The target is a tail assembly chaperone from Caudoviricetes, possibly just one domain of it.

Target sequence: MSTTVREVGTITVETKIEIEVVKLNPDRLELRAGDQVIAAASLDDWSGKRVVDINLVSNFTNAFYVPDENEAIDALEDIGQLYLALKKGDL

Starting nanobody, numbered sequentially rather than by an antibody scheme: QVQLVESGGGLVQAGGSLRLSCAASGYTDSINKMGWYRQAPGKERELVAGIDLSLGATYYADSVKGRFTISRDNAKNTVYLQMNSLKPEDTAVYYCAARTFLRPDYWYWGQGTQVTVSS

All structures and binding outcomes here are computed, and none has been checked by experiment.

What does F101I, in the nanobody's CDR3, do to the starting design?

Prediction: Computed binding is about the same, so F101 stays. Both side chains rest against target D53 and N55, and the backbone hydrogen bond to target R28 survives. Isoleucine gives up the ring's contacts with target V37, A39 and A40, while binder S54 gains one with target A63, which may compensate.

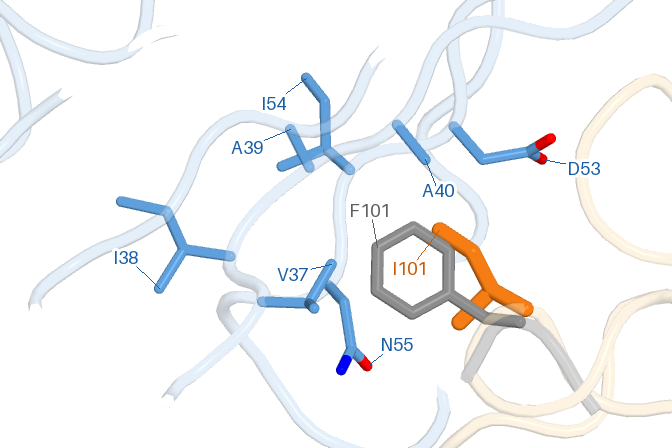
F101I beside target V37, A39, A40, D53 and N55, with the old side chain gray, the new one orange and target residues blue. These views use one predicted model apiece and draw its polar contacts as dashes; the discussion ignores those that don't recur across predictions.

How does A57I in CDR2 fare?

Prediction: The mutant performs on a par with the starting design in silico and is not kept. Alanine makes no lasting contact, and isoleucine only grazes target Y65. Binder S54 picks up contacts with target N62 and A63, including a backbone hydrogen bond, without evident benefit.

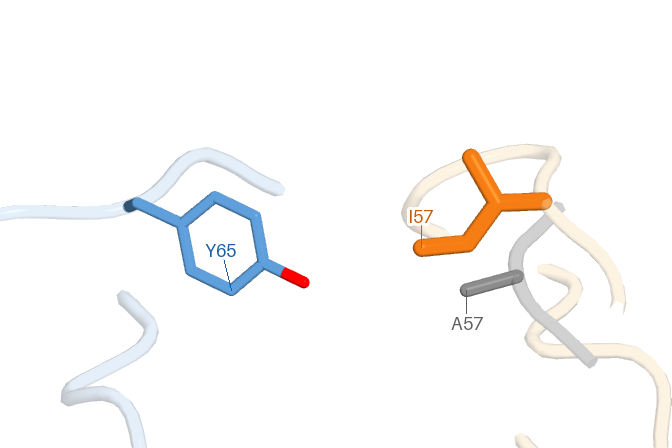
A57I with target Y65.

What happens with K33R+L55K, in CDR1 and CDR2?

Prediction: This is a poorer predicted binder, and it is dropped. Binder K33 forms salt bridges with target D44 and D45 and lies against W46, while binder L55 sits among target V51, A63, F64 and Y65. The mutant cannot be placed reliably. A charged lysine in that hydrophobic patch is a plausible cause, though the bulkier arginine could contribute.

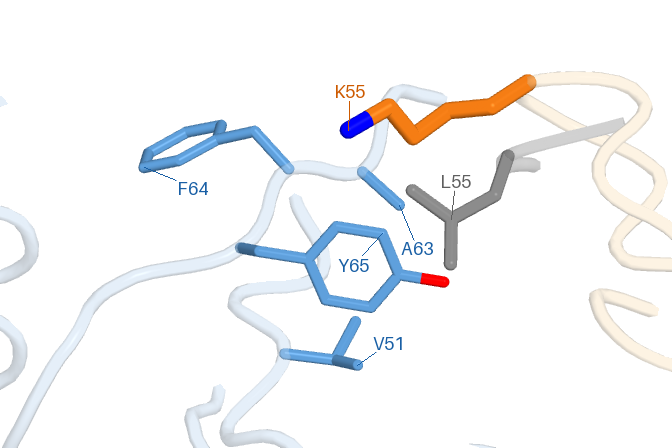
L55K with target V51, A63, F64 and Y65.

What comes of G50E+R99N+P104A, across CDR2 and CDR3?

Prediction: Predicted binding is far weaker, and the starting design stands. No dependable bound structure emerges. The mutations remove binder R99's salt bridge to target D45 and the proline that rests on target R28. They also put a negative charge where binder G50 skims target W46, near the target's aspartates. Any of these could be responsible.

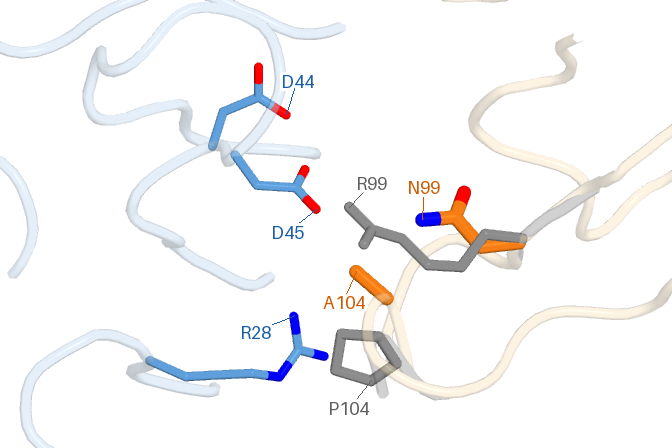
P104A and R99N, laid onto the earlier design's pose, with target R28, D44 and D45.

How does D29T+S30Q+R99K, in CDR1 and CDR3, compare?

Prediction: It is an equivalent predicted binder and is not adopted. Binder position 29 loses its hydrogen bond to target S58, and Q30 merely brushes target N55. Lysine at 99 keeps the salt bridge to target D45, suggesting that either positive side chain can serve there.

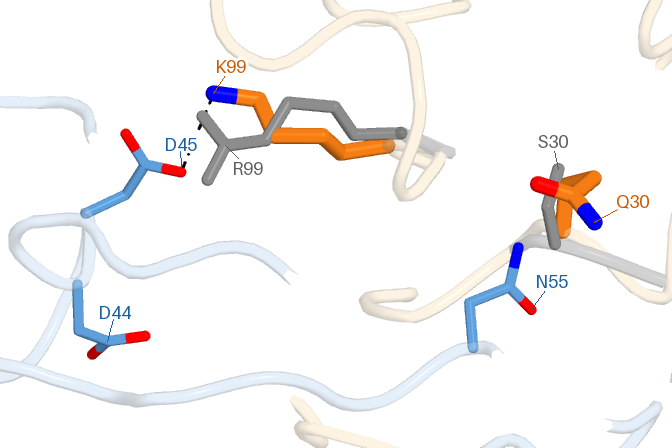
R99K and S30Q with target D44, D45 and N55.

What is the effect of W107G in CDR3?

Prediction: Predicted binding is essentially unchanged, and W107 is retained. Glycine loses the tryptophan's contact with target W46, and the hydrogen bond from binder framework residue Y37 to W46 disappears too. Both seem dispensable here, perhaps because other binder residues also flank W46.

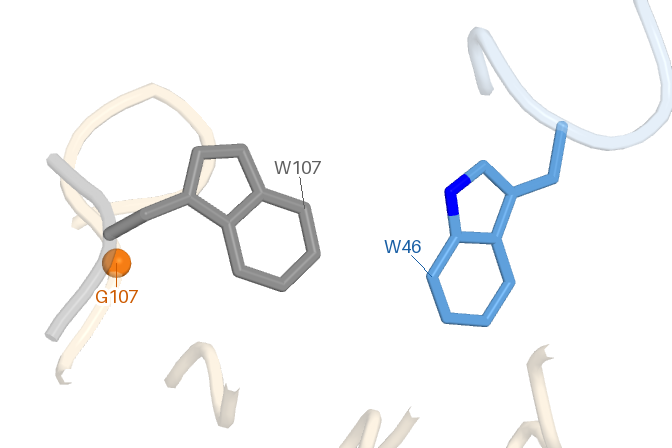
W107G with target W46.

Where does G50L+L55G, both in CDR2, leave the design?

Prediction: The mutant underperforms by a wide margin in silico and is discarded. Its position on the target is uncertain. Glycine at 55 removes the side chain covering target V51, A63, F64 and Y65, while leucine at 50 may crowd target W46 or the nanobody itself. The two effects cannot be separated.

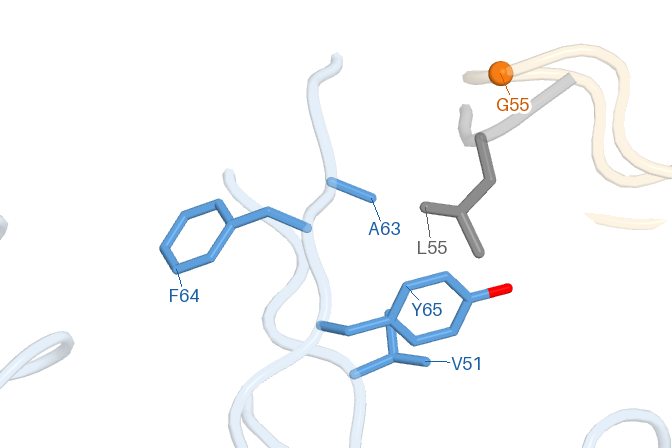
L55G, laid onto the earlier design's pose, with target V51, A63, F64 and Y65.

What does I31L in CDR1 do?

Prediction: It gives a better predicted binder and becomes the best design so far. Isoleucine has no steady contact and leucine only just reaches target T61, so the effect is probably indirect. Binder S54 now meets target N62 and A63, F101 reaches target I54, and binder D52 no longer sits close to the like charge of target D44. Against that, the bonds from binder K33 to target D45 and binder Y37 to target W46 are lost. Moving the side chain's branch point may let the loops settle differently.

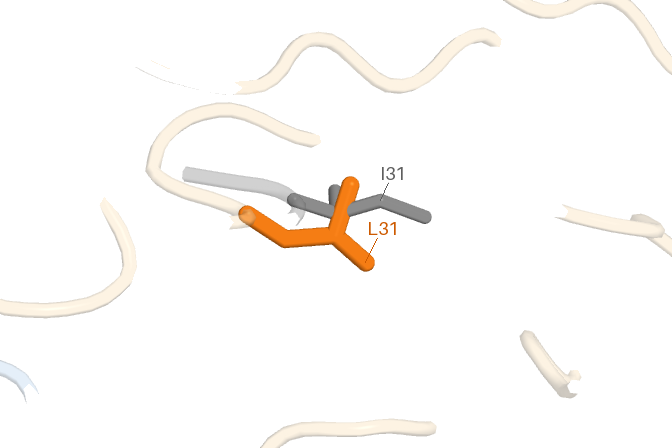
I31L, with no target residue close enough to be drawn.

How does S54R+L102F, in CDR2 and CDR3, turn out?

Prediction: Predicted binding is weaker than for the I31L design, so neither mutation is kept. Arginine trades serine's contacts with target N62 and A63 for a salt bridge to target D53 and hydrogen bonds to target I54 and N55. Position 102 touches target V37 either way. Elsewhere, binder D29 loses its hydrogen bond to target S58 and F101 loses target I54, although some earlier contacts return. The added bulk may unsettle neighbouring loops despite the attractive new bonds.

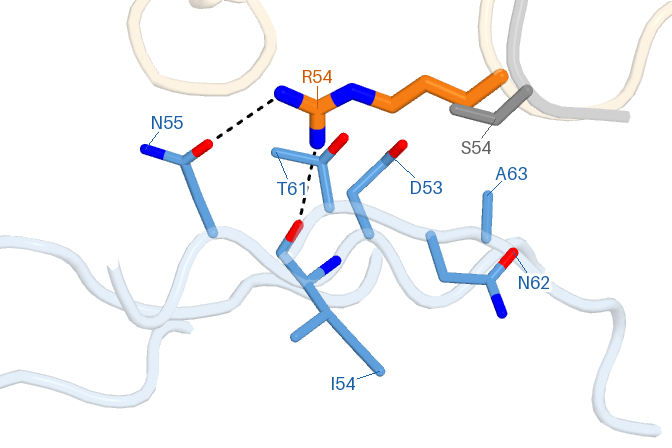
S54R with target D53, I54, N55, T61, N62 and A63.

What follows from S54G+L55I in CDR2?

Prediction: This mutant outperforms the best design so far in silico and replaces it. Glycine gives up serine's hydrogen bond to target T61 and only skims target A63. Isoleucine keeps target V51, A63 and Y65 and regains F64, while binder D52 is again near target D44. A smaller, more flexible residue 54 may help its neighbour seat in the hydrophobic patch, but neither mutation is tested alone.

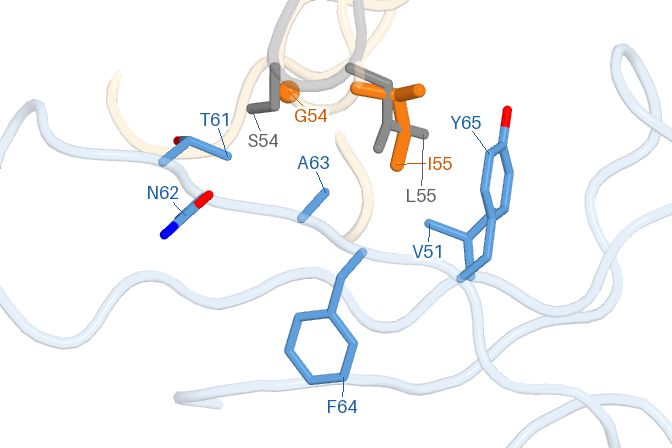
L55I and S54G with target V51, T61, N62, A63, F64 and Y65.

What about D29S+S30G in CDR1?

Prediction: Computed binding holds level, and the mutations are not carried forward. Binder D29, whose backbone now hydrogen-bonds to target N55 and T61, becomes a serine bonded to N55 alone. Position 30 stays in light contact either way. This stretch appears tolerant of side-chain changes.

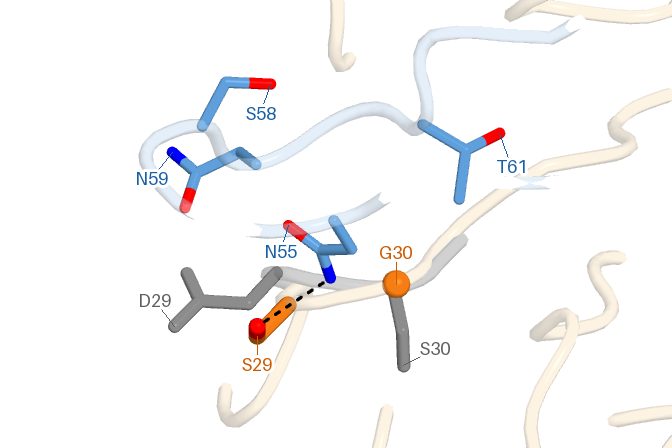
D29S and S30G with target N55, S58, N59 and T61.

How does F101L in CDR3 fare?

Prediction: It is a poorer predicted binder, so F101 remains. Leucine keeps the backbone hydrogen bond to target R28 and touches target A40, D53 and N55, but loses A39 and I54. Binder K33 regains its salt bridge to target D45, apparently not enough to compensate. The flat ring probably covers these strands better, although isoleucine is tolerated in the starting design, so shape or context may matter.

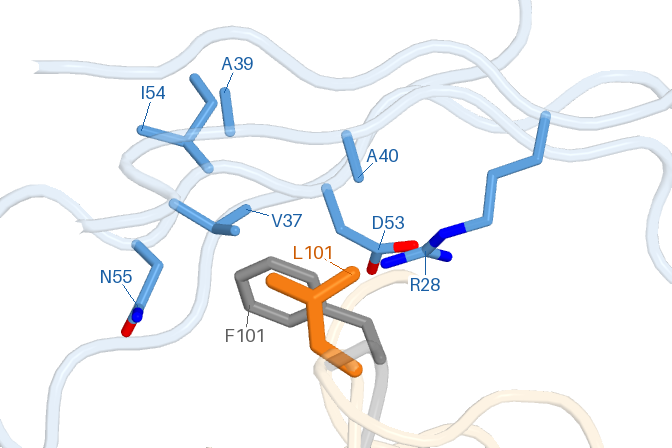
F101L with target R28, A39, A40, D53, I54 and N55.

What happens when a CDR2 mutation joins it, in D52L+F101L?

Prediction: Predicted binding is again weaker than for the best design so far, and the pair is dropped. Leucine at 52 replaces the negative charge near target D44 and lies against D44 and W46. Binder Y37 and Y59 gain hydrogen bonds to target W46 and Y65, respectively. Position 101 still loses target A39 and I54, and F101L alone could account for the decline.

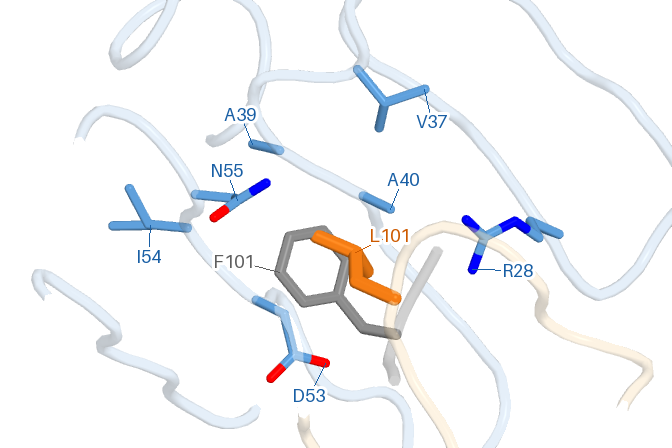
F101L in the double mutant, with target R28, A39, A40, D53, I54 and N55.

What comes of S30Y+Y59G, in CDR1 and CDR2?

Prediction: The mutant underperforms in silico and is set aside. Binder Y30 hydrogen-bonds to the backbone of target V37 and leans on target N55, and R99 gains a salt bridge to target D44. Glycine at 59, however, abandons target W46 and S47, and binder L47 also loses W46. Uncovering that tryptophan may outweigh the gains, though the new tyrosine could share the blame.

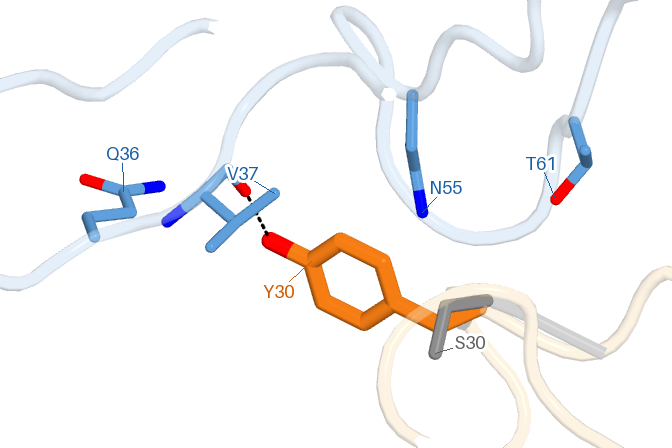
S30Y with target Q36, V37, N55 and T61.

What does D52L do by itself?

Prediction: Predicted binding is weaker, and D52 is kept. Leucine again removes the like-charge pairing and touches target D44 and W46, while binder N32 gains contact with target D53 and K33 with D45. These contacts do not explain the decline. Aspartate may help shape CDR2, or leucine may be ill suited to lying beside a charged group.

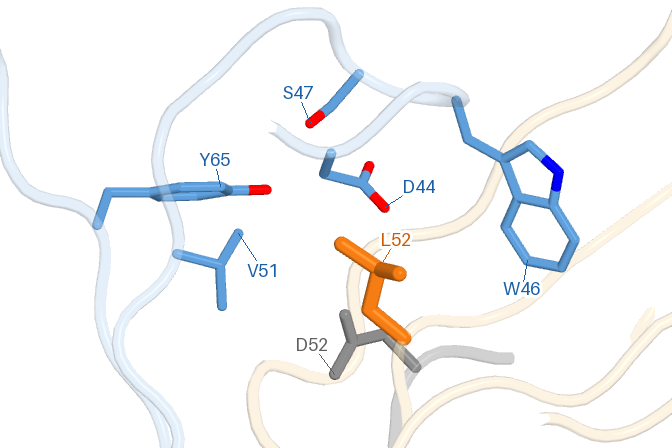
D52L with target D44, W46, S47, V51 and Y65.

How does I55L+Y59R+L102I, in CDR2 and CDR3, compare?

Prediction: It is a better predicted binder and becomes the best design so far. The restored L55 covers the same hydrophobic patch, and position 102 still touches target V37. Binder R59 gives up tyrosine's contact with target S47 but lies along W46 and hydrogen-bonds to its backbone. Binder L31 gains a backbone hydrogen bond to target T61, and F101 extends to target I38 and T61, while binder L47 loses W46. Arginine plausibly suits this acidic neighbourhood, but the credit belongs to the set.

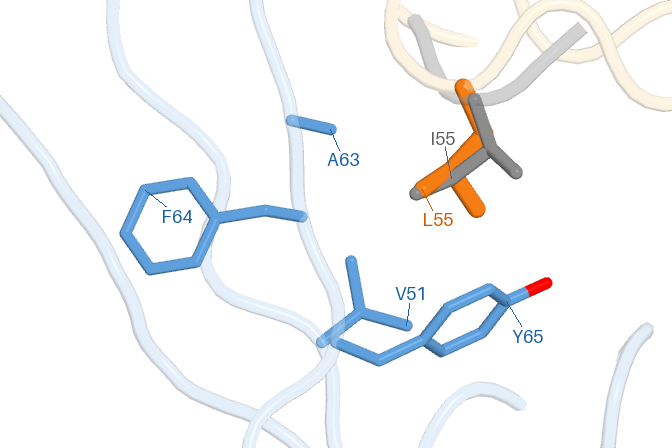
I55L with target V51, A63, F64 and Y65.

What is the effect of G54T in CDR2?

Prediction: The mutant underperforms the best design so far in silico, so glycine stays. Threonine presses on target N62 and A63, which glycine only brushes. Meanwhile binder D29 and L31 lose their backbone hydrogen bonds to target T61, and N32 loses its bond to target D53. A side chain here probably holds CDR1 away from the target.

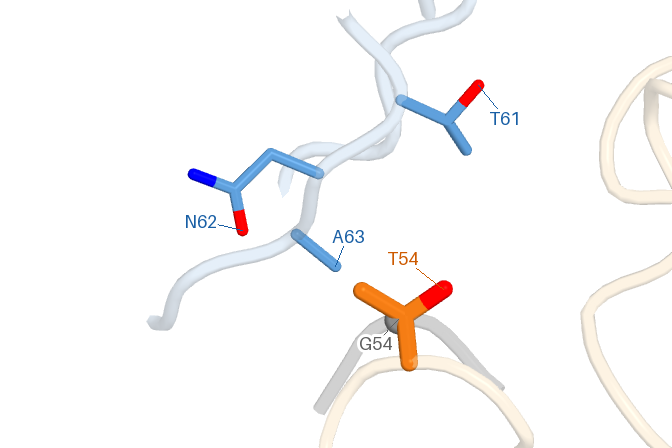
G54T with target T61, N62 and A63.

Where does T28H+R99I+F101Y, in CDR1 and CDR3, leave the design?

Prediction: It is a much poorer predicted binder and is rejected. The complex cannot be modelled with confidence. Binder T28 only grazes target N59, but isoleucine at 99 removes the salt bridge to target D45, and tyrosine adds a hydroxyl to the closely surrounded ring at 101. The last two are likelier causes, though neither is isolated.

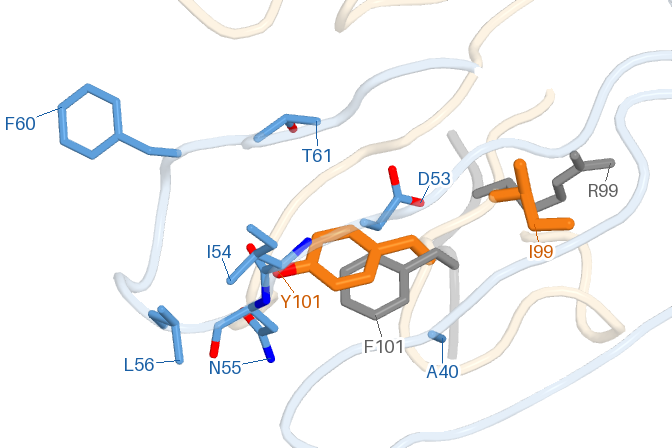
F101Y and R99I with target A40, D53, I54, N55, F60 and T61.

How does K33G+D52V, in CDR1 and CDR2, turn out?

Prediction: Predicted binding is far weaker, and neither mutation is kept. No trustworthy binding arrangement is found. Glycine removes binder K33's salt bridge to target D44 and its contact with W46. Valine removes a charge near target D44 and D53, but the result for D52L suggests that a hydrophobic residue here may itself be costly.

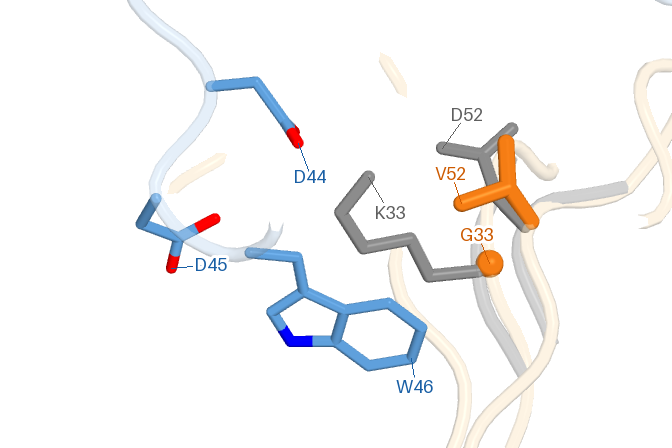
D52V and K33G, laid onto the earlier design's pose, with target D44, D45 and W46.

The best design overall carries I31L+S54G+Y59R+L102I. It is a far better predicted binder than the starting nanobody, with moderate confidence in its modelled interface.

Final sequence: QVQLVESGGGLVQAGGSLRLSCAASGYTDSLNKMGWYRQAPGKERELVAGIDLGLGATRYADSVKGRFTISRDNAKNTVYLQMNSLKPEDTAVYYCAARTFIRPDYWYWGQGTQVTVSS

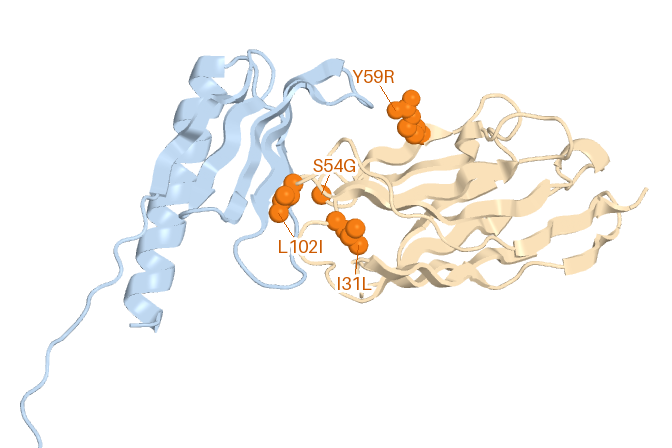
The whole final complex, with the target pale blue, the binder pale orange and the side chains that differ from the start as orange spheres.

Against this target, the predictions favor hydrophobic cover on the strands. Leucine or isoleucine at binder 55 suits target V51, A63, F64 and Y65. Phenylalanine at binder 101 spreads over target I38 to A40 and D53 to N55, with its backbone bonded to R28, while binder I102 and P104 rest on target V37 and R28.

Around target D44, D45 and W46, the predictions favor positive side chains: lysine at binder 33, arginine or lysine at 99, and arginine at 59, though this evidence comes from combined mutations. They also favor leucine at binder 31 and glycine at 54, which appear to let the CDR1 backbone bond to target T61.

They argue against added bulk at binder 54, leucine at 101, and replacing D52 with a hydrophobic residue, despite its acidic neighbours. Mutants that enlarge binder G50, put lysine or glycine at 55, or remove the charge at 33 or 99 all fare poorly in silico, always alongside other changes. Binder positions 29, 57 and 107 appear more forgiving.